Designing a nanobody against a Ditylenchus dipsaci nuclear receptor protein

The target is a nuclear receptor domain-containing protein from the nematode Ditylenchus dipsaci, and the sequence used may be just one domain of it. The binder is a nanobody with three binding loops, CDR1, CDR2 and CDR3, numbered sequentially along its chain. All structures and binding effects described here are computed, and none has been measured.

Target sequence: MHNLNSFKNVEEKPKYCLVCLQPTHCMHYNIPSCYGCKSSFRRIILSGRRFTCYSENLASFKHVLRCRACRFDRSILMGMNPLFLKLPEGTDIDAICAEIANRRHYLSKKYKDAKQIWMQVMGAETSAASS

Starting nanobody: EVQLQASGGGFVQPGGSLRLSCAASGSNLKYLNVGWFRQAPGKEREFVSAITASPEGTSYYADSVKGRFTISRDNSKNTVYLQMNSLRAEDTATYYCAPFTLVGNRIVSEYWGQGTQVTVSS

Predicted starting complex, target first:
């Protein structure tokens, strides 16, 4: 978690999806994200299936766009939260949330200073403002 | 659907204490980043304190409240608390709790509920 001391409540519309860096004006599952990444996350959560990527690269948005495993993990790392999904009746939301929270914790430790990922997001927003 | 409700405000003299509560309906607060924010009349809403989702559960405070306010979460009661001690006139505001996420160093939230009024006056 970054320094919140000089925090301003962000009322600006989001400009880029935190997962894939495609332009967006929307929030989905508690983060700025595009409809594609919203759909990808929801589909994997609902399916109950999980995927593995042996060359894992969460910092590459091009890889993330082409790899379901890394897209899902980057969604988790960037803060997509299954509590905001509308799930079928009978779904064990607590089990899903526990799994995702544990995965986010693991990823946060592995990518603790994921400076490269945040520089991509901040760089995209800066470039858009200059253009 | 995530909805948080703040309560526990009131009138207090300078130097006094209050404890605010943030309760959820239909959502497990254990899995949410929860922030306290306040807004005085004629001013912009400002950050007060935050606690991150489990398992980290890390607490953060605005400089203006450090050492006086303590945030905590009680998972058995599905409630986040803000203990406010050594209250001052400038703490007078409507206090809100809300889920949030971070974009860089900025807090992003869309789910504001009703607030609870805290008034500190002699």
């Amino acid at each position: 978690m970054h320094n919140l001391n000089s925090f301003k409540n962000v009322e600006e519309k989001p400009k880029y999806c935190l997962v894939c860096l495609q332009p967006t004006h929307c929030m989905h599952y508690n983060i700025p994200s595009c409809y594609g990444c919203k759909s990808s996350f929801r589909r994997i959560i609902l399916s109950g299936r999980r995927f593995t990527c042996y060359s894992e690269n969460l910092a590459s948005f091009k890889h993330v766009l082409r790899c379901r495993a890394c897209r899902f993990d980057r969604s988790i790392l960037m803060g997509m939260n299954p509590l905001f999904l509308k799930l079928p009746e009978g779904t064990d939301i607590d089990a899903i949330c526990a799994e995702i929270a544990n995965r986010r914790h693991y990823l946060s430790k592995k990518y603790k200073d994921a400076k490269q990922i945040w520089m991509q997001v901040m760089g995209a927003e800066t470039s858009a403002a200059s253009s | 659907e995530v909805q948080l409700q703040a309560s526990g405000g009131g009138f207090v003299q300078p130097g006094g204490s209050l404890r605010l509560s943030c309760a959820a309906s239909g959502s497990n607060l254990k899995y949410l980043n929860v922030g306290w924010f306040r807004q005085a009349p004629g001013k912009e809403r400002e950050f007060v304190s935050a606690i991150t989702a489990s398992p980290e559960g890390t607490s953060y405070y605005a400089d203006s409240v450090k050492g006086r306010f303590t945030i905590s979460r009680d998972n058995s009661k599905n409630t986040v608390y803000l203990q406010m001690n050594s209250l001052r006139a400038e703490d007078t505001a409507t206090y809100y709790c809300a889920p949030f996420t971070l974009v860089g160093n900025r807090i992003v939230s869309e789910y504001w509920g009703q607030g609870t009024q805290v008034t500190v006056s002699s």

The site combines helices and loops. On the target, L83, F84, C97, A98 and A101 offer a largely nonpolar surface, R104 and H105 offer polar partners, and the chain's first residues and the stretch from M27 to P32 complete the main area. Each round changes the working design, meaning the best so far. Changes always refer to nanobody residues.

1. T52L+G104K. T52 in CDR2 has no lasting contact, and G104 in CDR3 only grazes target H2, W118 and M122. Would this pair help or hurt the interaction? Result: Neither, really, by prediction, so the starting design stays. L52 finds no partner, while K104 lies against target W118 and M122. CDR2 loses hydrogen bonds to target R104 and H105, which may cancel any benefit from that packing.

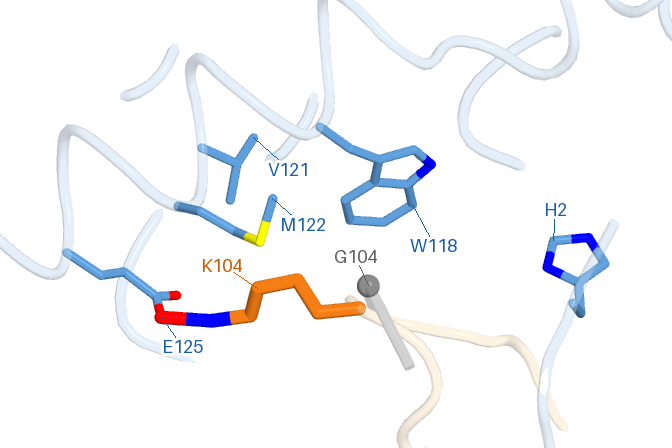
G104K near target H2, W118 and M122, with the old side chain gray, the new one orange and target residues blue. These views use one predicted model apiece and draw its polar contacts as dashes; the discussion ignores those that don't recur across predictions.

2. N105R+R106V. In CDR3, N105 brushes target H2 and F7, while R106 rests on target V10 and forms a salt bridge with E12. Is this variant a stronger or weaker binder than the working design? Result: Neither; it is predicted to be about on par and is not kept. R105 reaches target W118, V106 has no stable contact, and hydrogen bonding to target N30 passes from nanobody F100 to T101. The salt bridge seems replaceable in this setting.

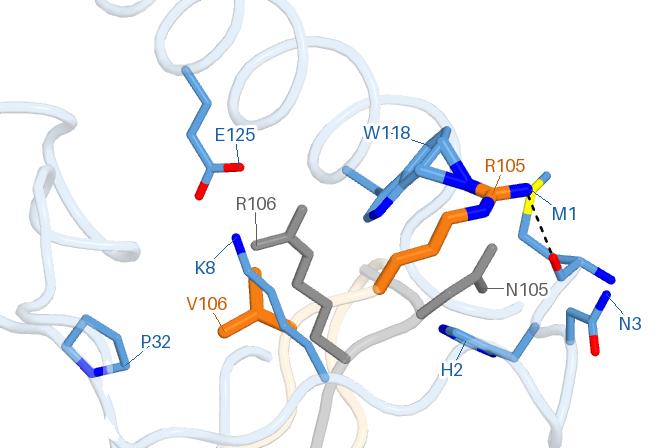
N105R+R106V with target H2, K8, W118 and E125.

3. Y31I+R106V. Y31 in CDR1 makes a backbone hydrogen bond to target N81 and lies across L83, C97, A98 and A101. R106 meets target V10 and E12. Is the pair tolerated without loss of affinity? Result: No, predicted affinity falls sharply. No reliable binding arrangement emerges, so contacts cannot be assigned. Since R106V was part of a neutral pair in round 2, suspicion falls on Y31I, whose branched side chain may cover that surface less well than a flat ring.

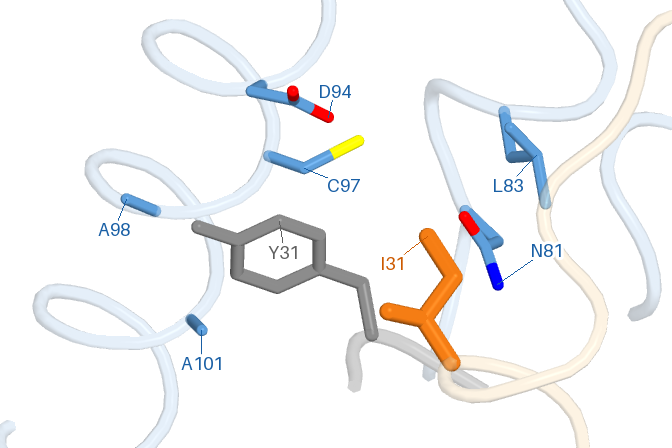
Y31I with target N81, L83, C97, A98 and A101.

4. Y31R+E56Y. Y31 covers the surface around target C97. E56 in CDR2 forms a salt bridge with target R104 and both hydrogen-bonds to and leans on H105. Is it true that these changes would leave binding unaffected? Result: No, computed binding drops steeply. R31 gains a salt bridge with target D94 and still touches L83 and C97, but loses N81, A98 and A101. Y56 holds on to nothing. The new charge pair apparently cannot repay the losses in both loops.

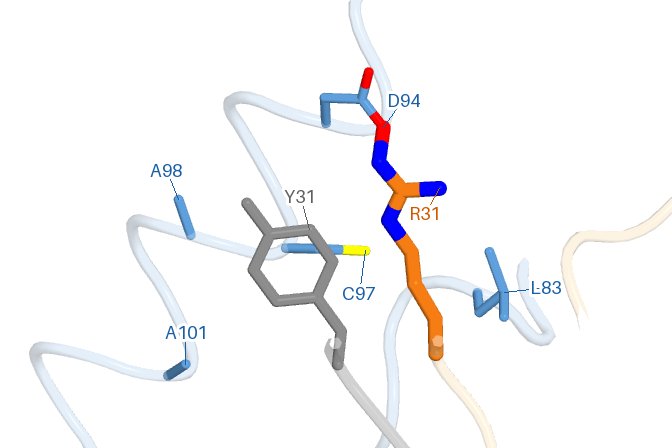
Y31R with target L83, D94, C97, A98 and A101.

5. K30R+L102W. K30 in CDR1 has no regular partner, and L102 in CDR3 sits against target M1 and L4. What would you expect this to do to binding strength, if anything? Result: Probably strengthen it, according to the prediction, and both changes enter the working design. W102 rests on target H2 and L4, while R30 stays free. The broad indole ring plausibly covers the start of the target chain better, though it is not tested alone.

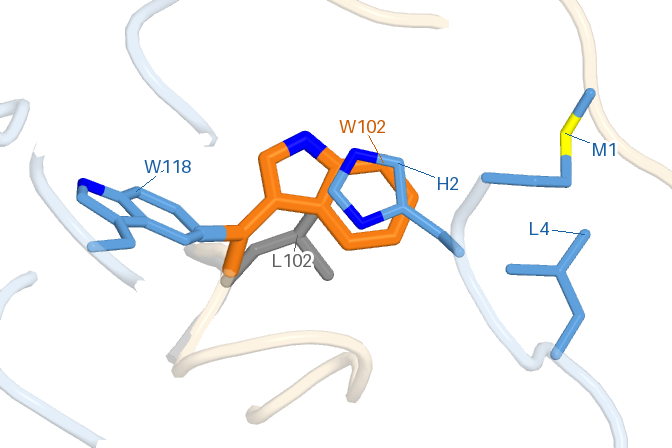
L102W with target M1, H2, L4 and W118.

6. Y31S+W102F. Y31 contacts target N81, L83, C97, A98 and A101, and W102 lies on target H2 and L4. Would these smaller side chains help or hurt? Result: Hurt, and badly, in the prediction. The nanobody has no dependable placement on the target. Serine probably leaves the nonpolar surface bare, although the smaller ring at 102 could also contribute.

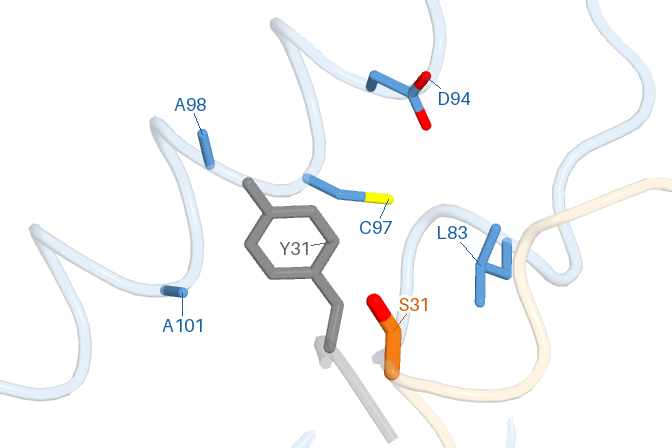
Y31S with target L83, C97, A98 and A101.

7. S54T+V103T. S54 in CDR2 makes a backbone hydrogen bond to target R104, and V103 in CDR3 touches target P32. Is this variant stronger or weaker than the working design? Result: Much weaker, as modelled. The nanobody shifts, T54 loses its partner, and T103 meets target L18 and G123. New hydrogen bonds form elsewhere, but the salt bridge from E56 to target R104 breaks. Threonine resembles valine in shape, so its hydroxyl may be unwelcome in this nonpolar spot, though S54T may share the blame.

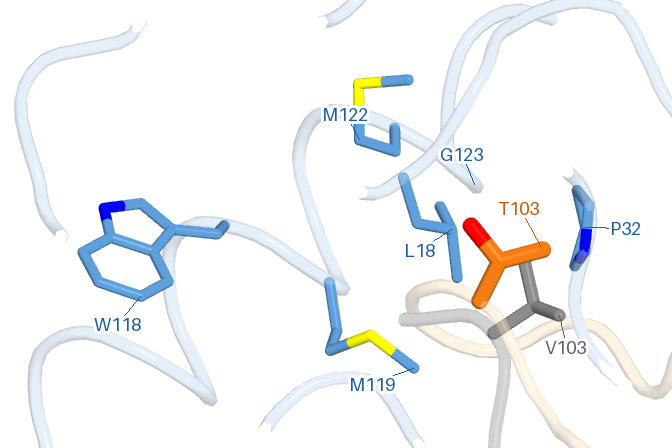
V103T with target L18, P32, M119 and G123.

8. S54L+S109A. S54 bonds to target R104 through the backbone, and S109 in CDR3 only skims target V10. Are these changes tolerated without loss of affinity? Result: Yes, and predicted affinity even improves, so both are carried forward. L54 keeps the backbone bond, which needs no serine hydroxyl, and A109 still skims V10. The contacts do not explain the gain.

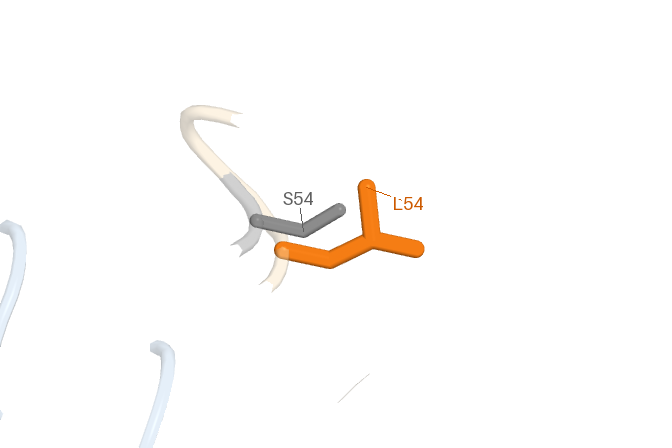
S54L, with no target residue close enough to be drawn.

9. Y31M+I107L. Y31 bonds to target N81 and covers C97, A98 and A101, while I107 in CDR3 leans on target F7. Would binding be unaffected by these changes? Result: No, a large drop is predicted. L107 touches target L4 as well as F7. M31 keeps N81 and C97 but misses both alanines, and CDR2 loses contacts with target A101, R104 and H105. The tyrosine ring may help seat the neighboring loop as well as its own.

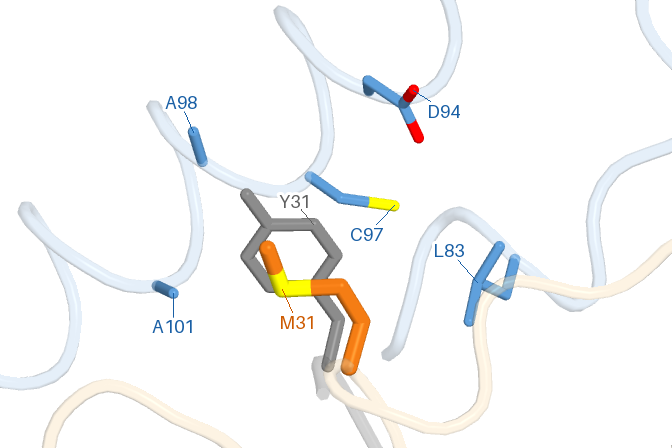
Y31M with target C97, A98 and A101.

10. N105D+E110A. In CDR3, N105 lightly touches target M1, H2, N3, S6 and F7, and E110 lies against target M27. What should this do to the strength of binding? Result: It is expected to strengthen it, and the pair joins the working design. D105 settles on target H2, A110 keeps M27, and nanobody Y111 gains target N30. Methionine offers a carboxylate no charge partner, so alanine may suit it better, but either change could be responsible.

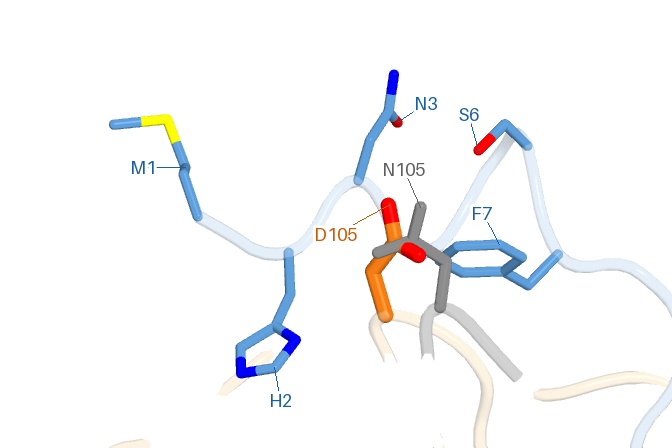
N105D with target M1, H2, N3, S6 and F7.

11. G104P+R106K. G104 grazes target H2 and W118, and R106 now forms its salt bridge with target E125. Would the pair help or hurt? Result: Hurt, by prediction. P104 presses on target W118, but K106 loses the bridge despite keeping a positive charge and merely brushes F7. Nanobody T101 and V103 also lose target N30 and P32, respectively. Proline's restricted backbone or lysine's shorter reach may unsettle CDR3.

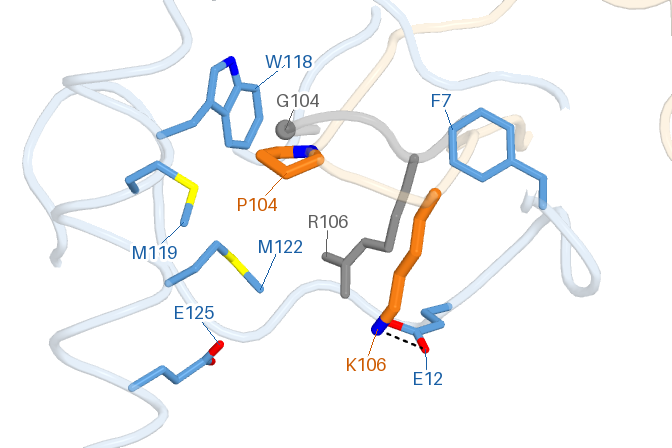
G104P+R106K with target F7, W118, M122 and E125.

12. W102L+A110D. W102 rests on target H2 and L4, and A110 on target M27. Does this make a stronger or weaker binder? Result: A weaker one, as computed. L102 moves to target F7. D110 keeps M27 and gains a salt bridge with target K13, yet nanobody T101 and Y111 both let go of target N30. This fits a preference for tryptophan at 102, an uncharged residue at 110, or both.

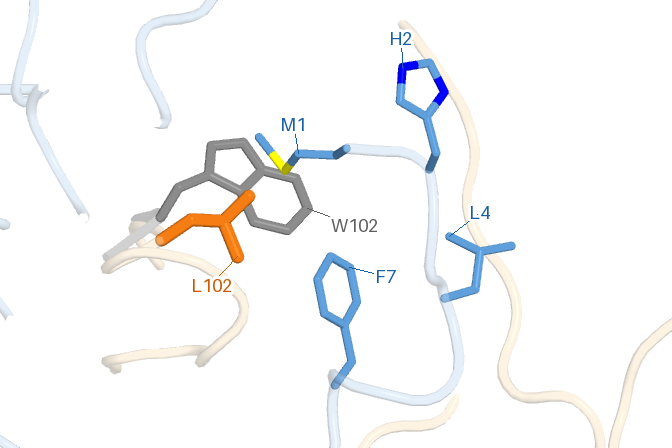
W102L with target M1, H2, L4 and F7.

13. N28V+Y31L. In CDR1, N28 hydrogen-bonds to target D94, and Y31 contacts target N81, C97, A98 and A101. Can these changes be made without losing affinity? Result: No, the predicted loss is large. V28 trades the hydrogen bond for packing on target L83, and L31 retains only C97. CDR2 comes away from target A101 and R104. As with methionine, nonpolar character alone seems a poor substitute for the ring, although N28V may add to the cost.

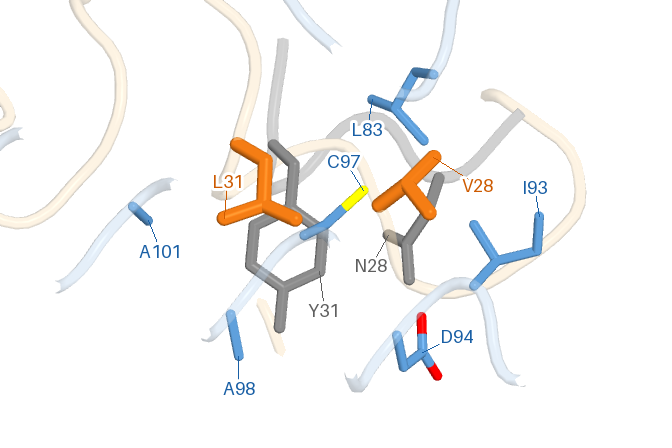
N28V+Y31L with target L83, D94, C97, A98 and A101.

14. D105R+R106V. D105 sits on target H2, and R106 pairs with target E125. Is it true that binding would stay the same? Result: No, modelled binding falls. R105 moves to target F7 and V106 to E11, while contacts with target L4, N30 and P32 are lost elsewhere. The same residues were neutral in round 2, but here they displace an aspartate and a different salt bridge, so there may be more to lose.

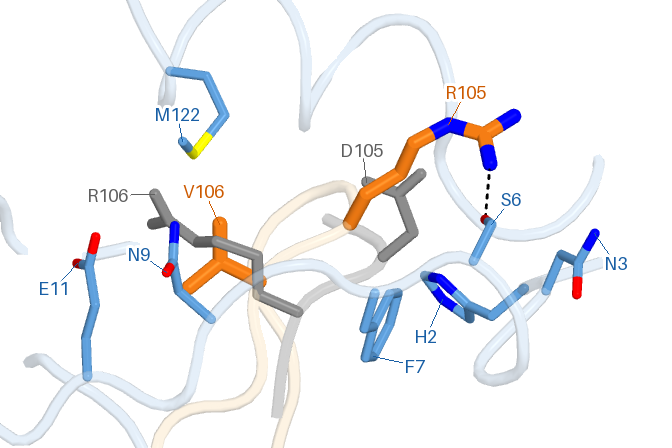
D105R+R106V with target H2, F7, E11 and M122.

15. L32F+P99E. L32 in CDR1 lies against target L83 and F84, and P99 at the base of CDR3 also meets F84. What would you expect for binding strength? Result: Probably a severe weakening, going by the prediction. No trustworthy bound arrangement is found. A bulkier ring may crowd this hydrophobic cluster, and glutamate would bring a charge into it while removing proline's rigidity.

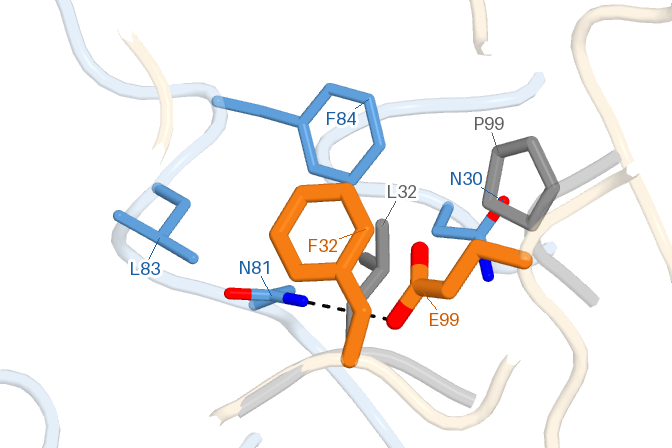
L32F+P99E with target N30, N81, L83 and F84.

16. T101D+R106I. In CDR3, T101 nestles against target N30 and I31, and R106 pairs with target E125. Would these changes help or hurt? Result: They are predicted to hurt greatly. D101 forms salt bridges with target R104 and K115, while I106 only grazes E11. Nanobody L54 and E56 lose their bonds to target R104, so the new aspartate may be competing with CDR2 for that arginine.

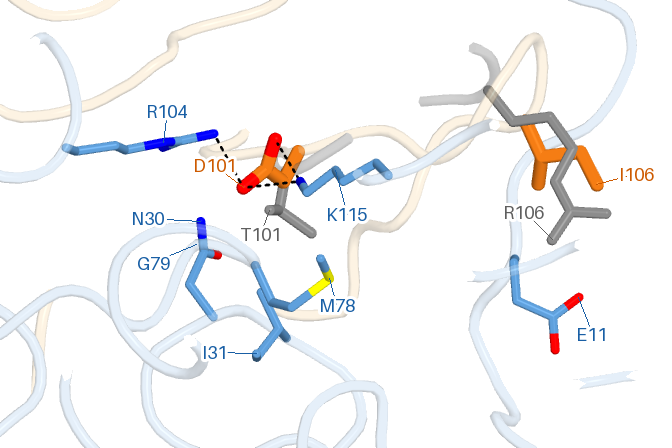
T101D+R106I with target E11, N30, I31, R104 and K115.

17. V103I+I107R. V103 fits against target L18 and P32, and I107 has only a glancing contact with target L4. Is this variant stronger or weaker than the working design? Result: Far weaker, by computation. I103 keeps only P32, and R107 just brushes target F7. CDR2 loses target R104, and W102 loses H2. Extra bulk at 103 or a charge near nonpolar target residues may displace CDR3.

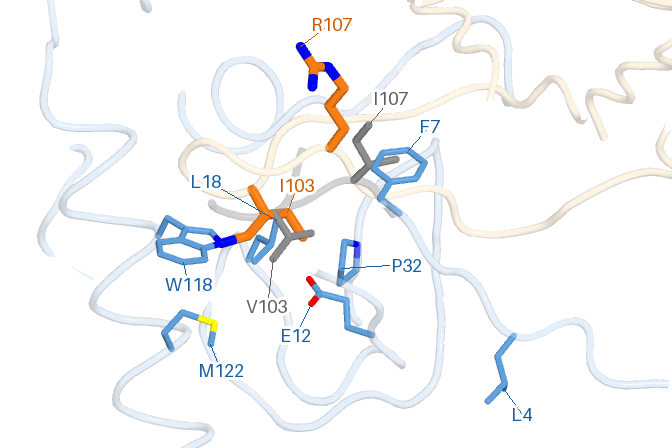
V103I+I107R with target L4, F7, L18 and P32.

18. P99G+V103S. P99 touches target F84, and V103 touches target L18 and P32. Is the pair tolerated without loss of affinity? Result: No, predicted affinity drops heavily. The nanobody shifts, leaving G99 barely in reach of target M27 and S103 against W118. Nanobody V2 loses target L83 and F84, and N28 loses D94. Removing nonpolar packing and adding flexibility probably lets CDR3 slip.

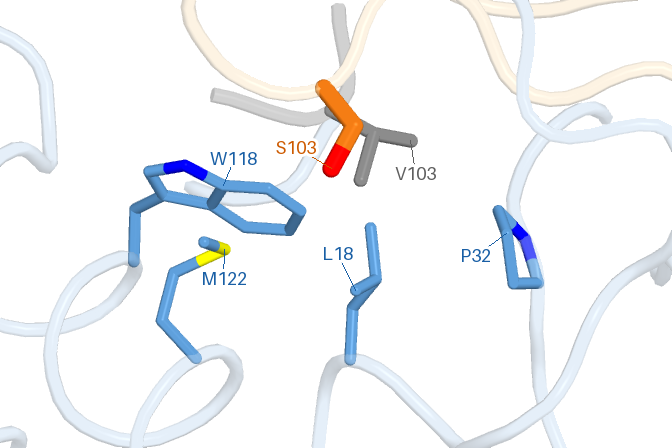
V103S with target L18, P32, W118 and M122.

The best design overall comes from round 10 and carries K30R+S54L+L102W+N105D+S109A+E110A. It is predicted to bind far better than the starting nanobody, and its interface is modelled with confidence.

Final nanobody: EVQLQASGGGFVQPGGSLRLSCAASGSNLRYLNVGWFRQAPGKEREFVSAITALPEGTSYYADSVKGRFTISRDNSKNTVYLQMNSLRAEDTATYYCAPFTWVGDRIVAAYWGQGTQVTVSS

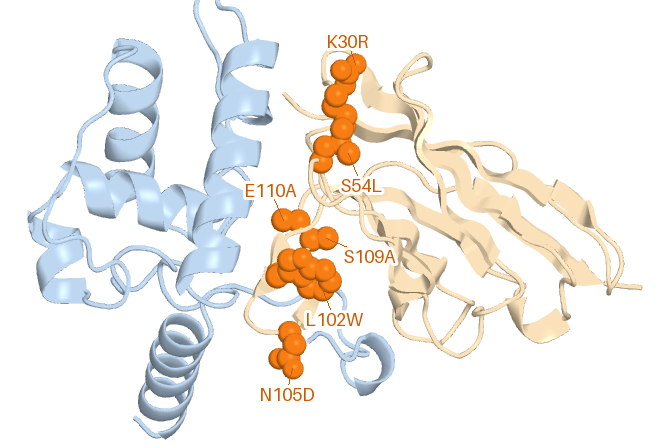
The final complex, with the target pale blue, the nanobody pale orange and side chains that differ from the start as orange spheres.

What does this target want from a binder? Changes came in pairs, so preferences at single positions are inferences. The clearest one in the predictions is tyrosine at nanobody position 31, covering target C97, A98 and A101. Every variant with isoleucine, arginine, serine, methionine or leucine there fares far worse. Nearby, the predictions favor keeping nonpolar V2, L32, P99 and Y111 around target L83 and F84. In CDR2 they favor an acidic residue at 56 facing target R104 and H105, supported by the backbone bond from L54.

In CDR3, the predictions favor uncharged threonine at 101 against target N30 and I31, a broad tryptophan at 102 over H2 and L4, and compact, nonpolar valine at 103 against L18 and P32. Aspartate at 105, arginine at 106 and alanine at 110 suit the final arrangement, with less certainty about each. The things to avoid are polar or larger residues at 103, bulk or charge beside target F84, and new salt bridges that come at the expense of established packing or of CDR2's hold on target R104.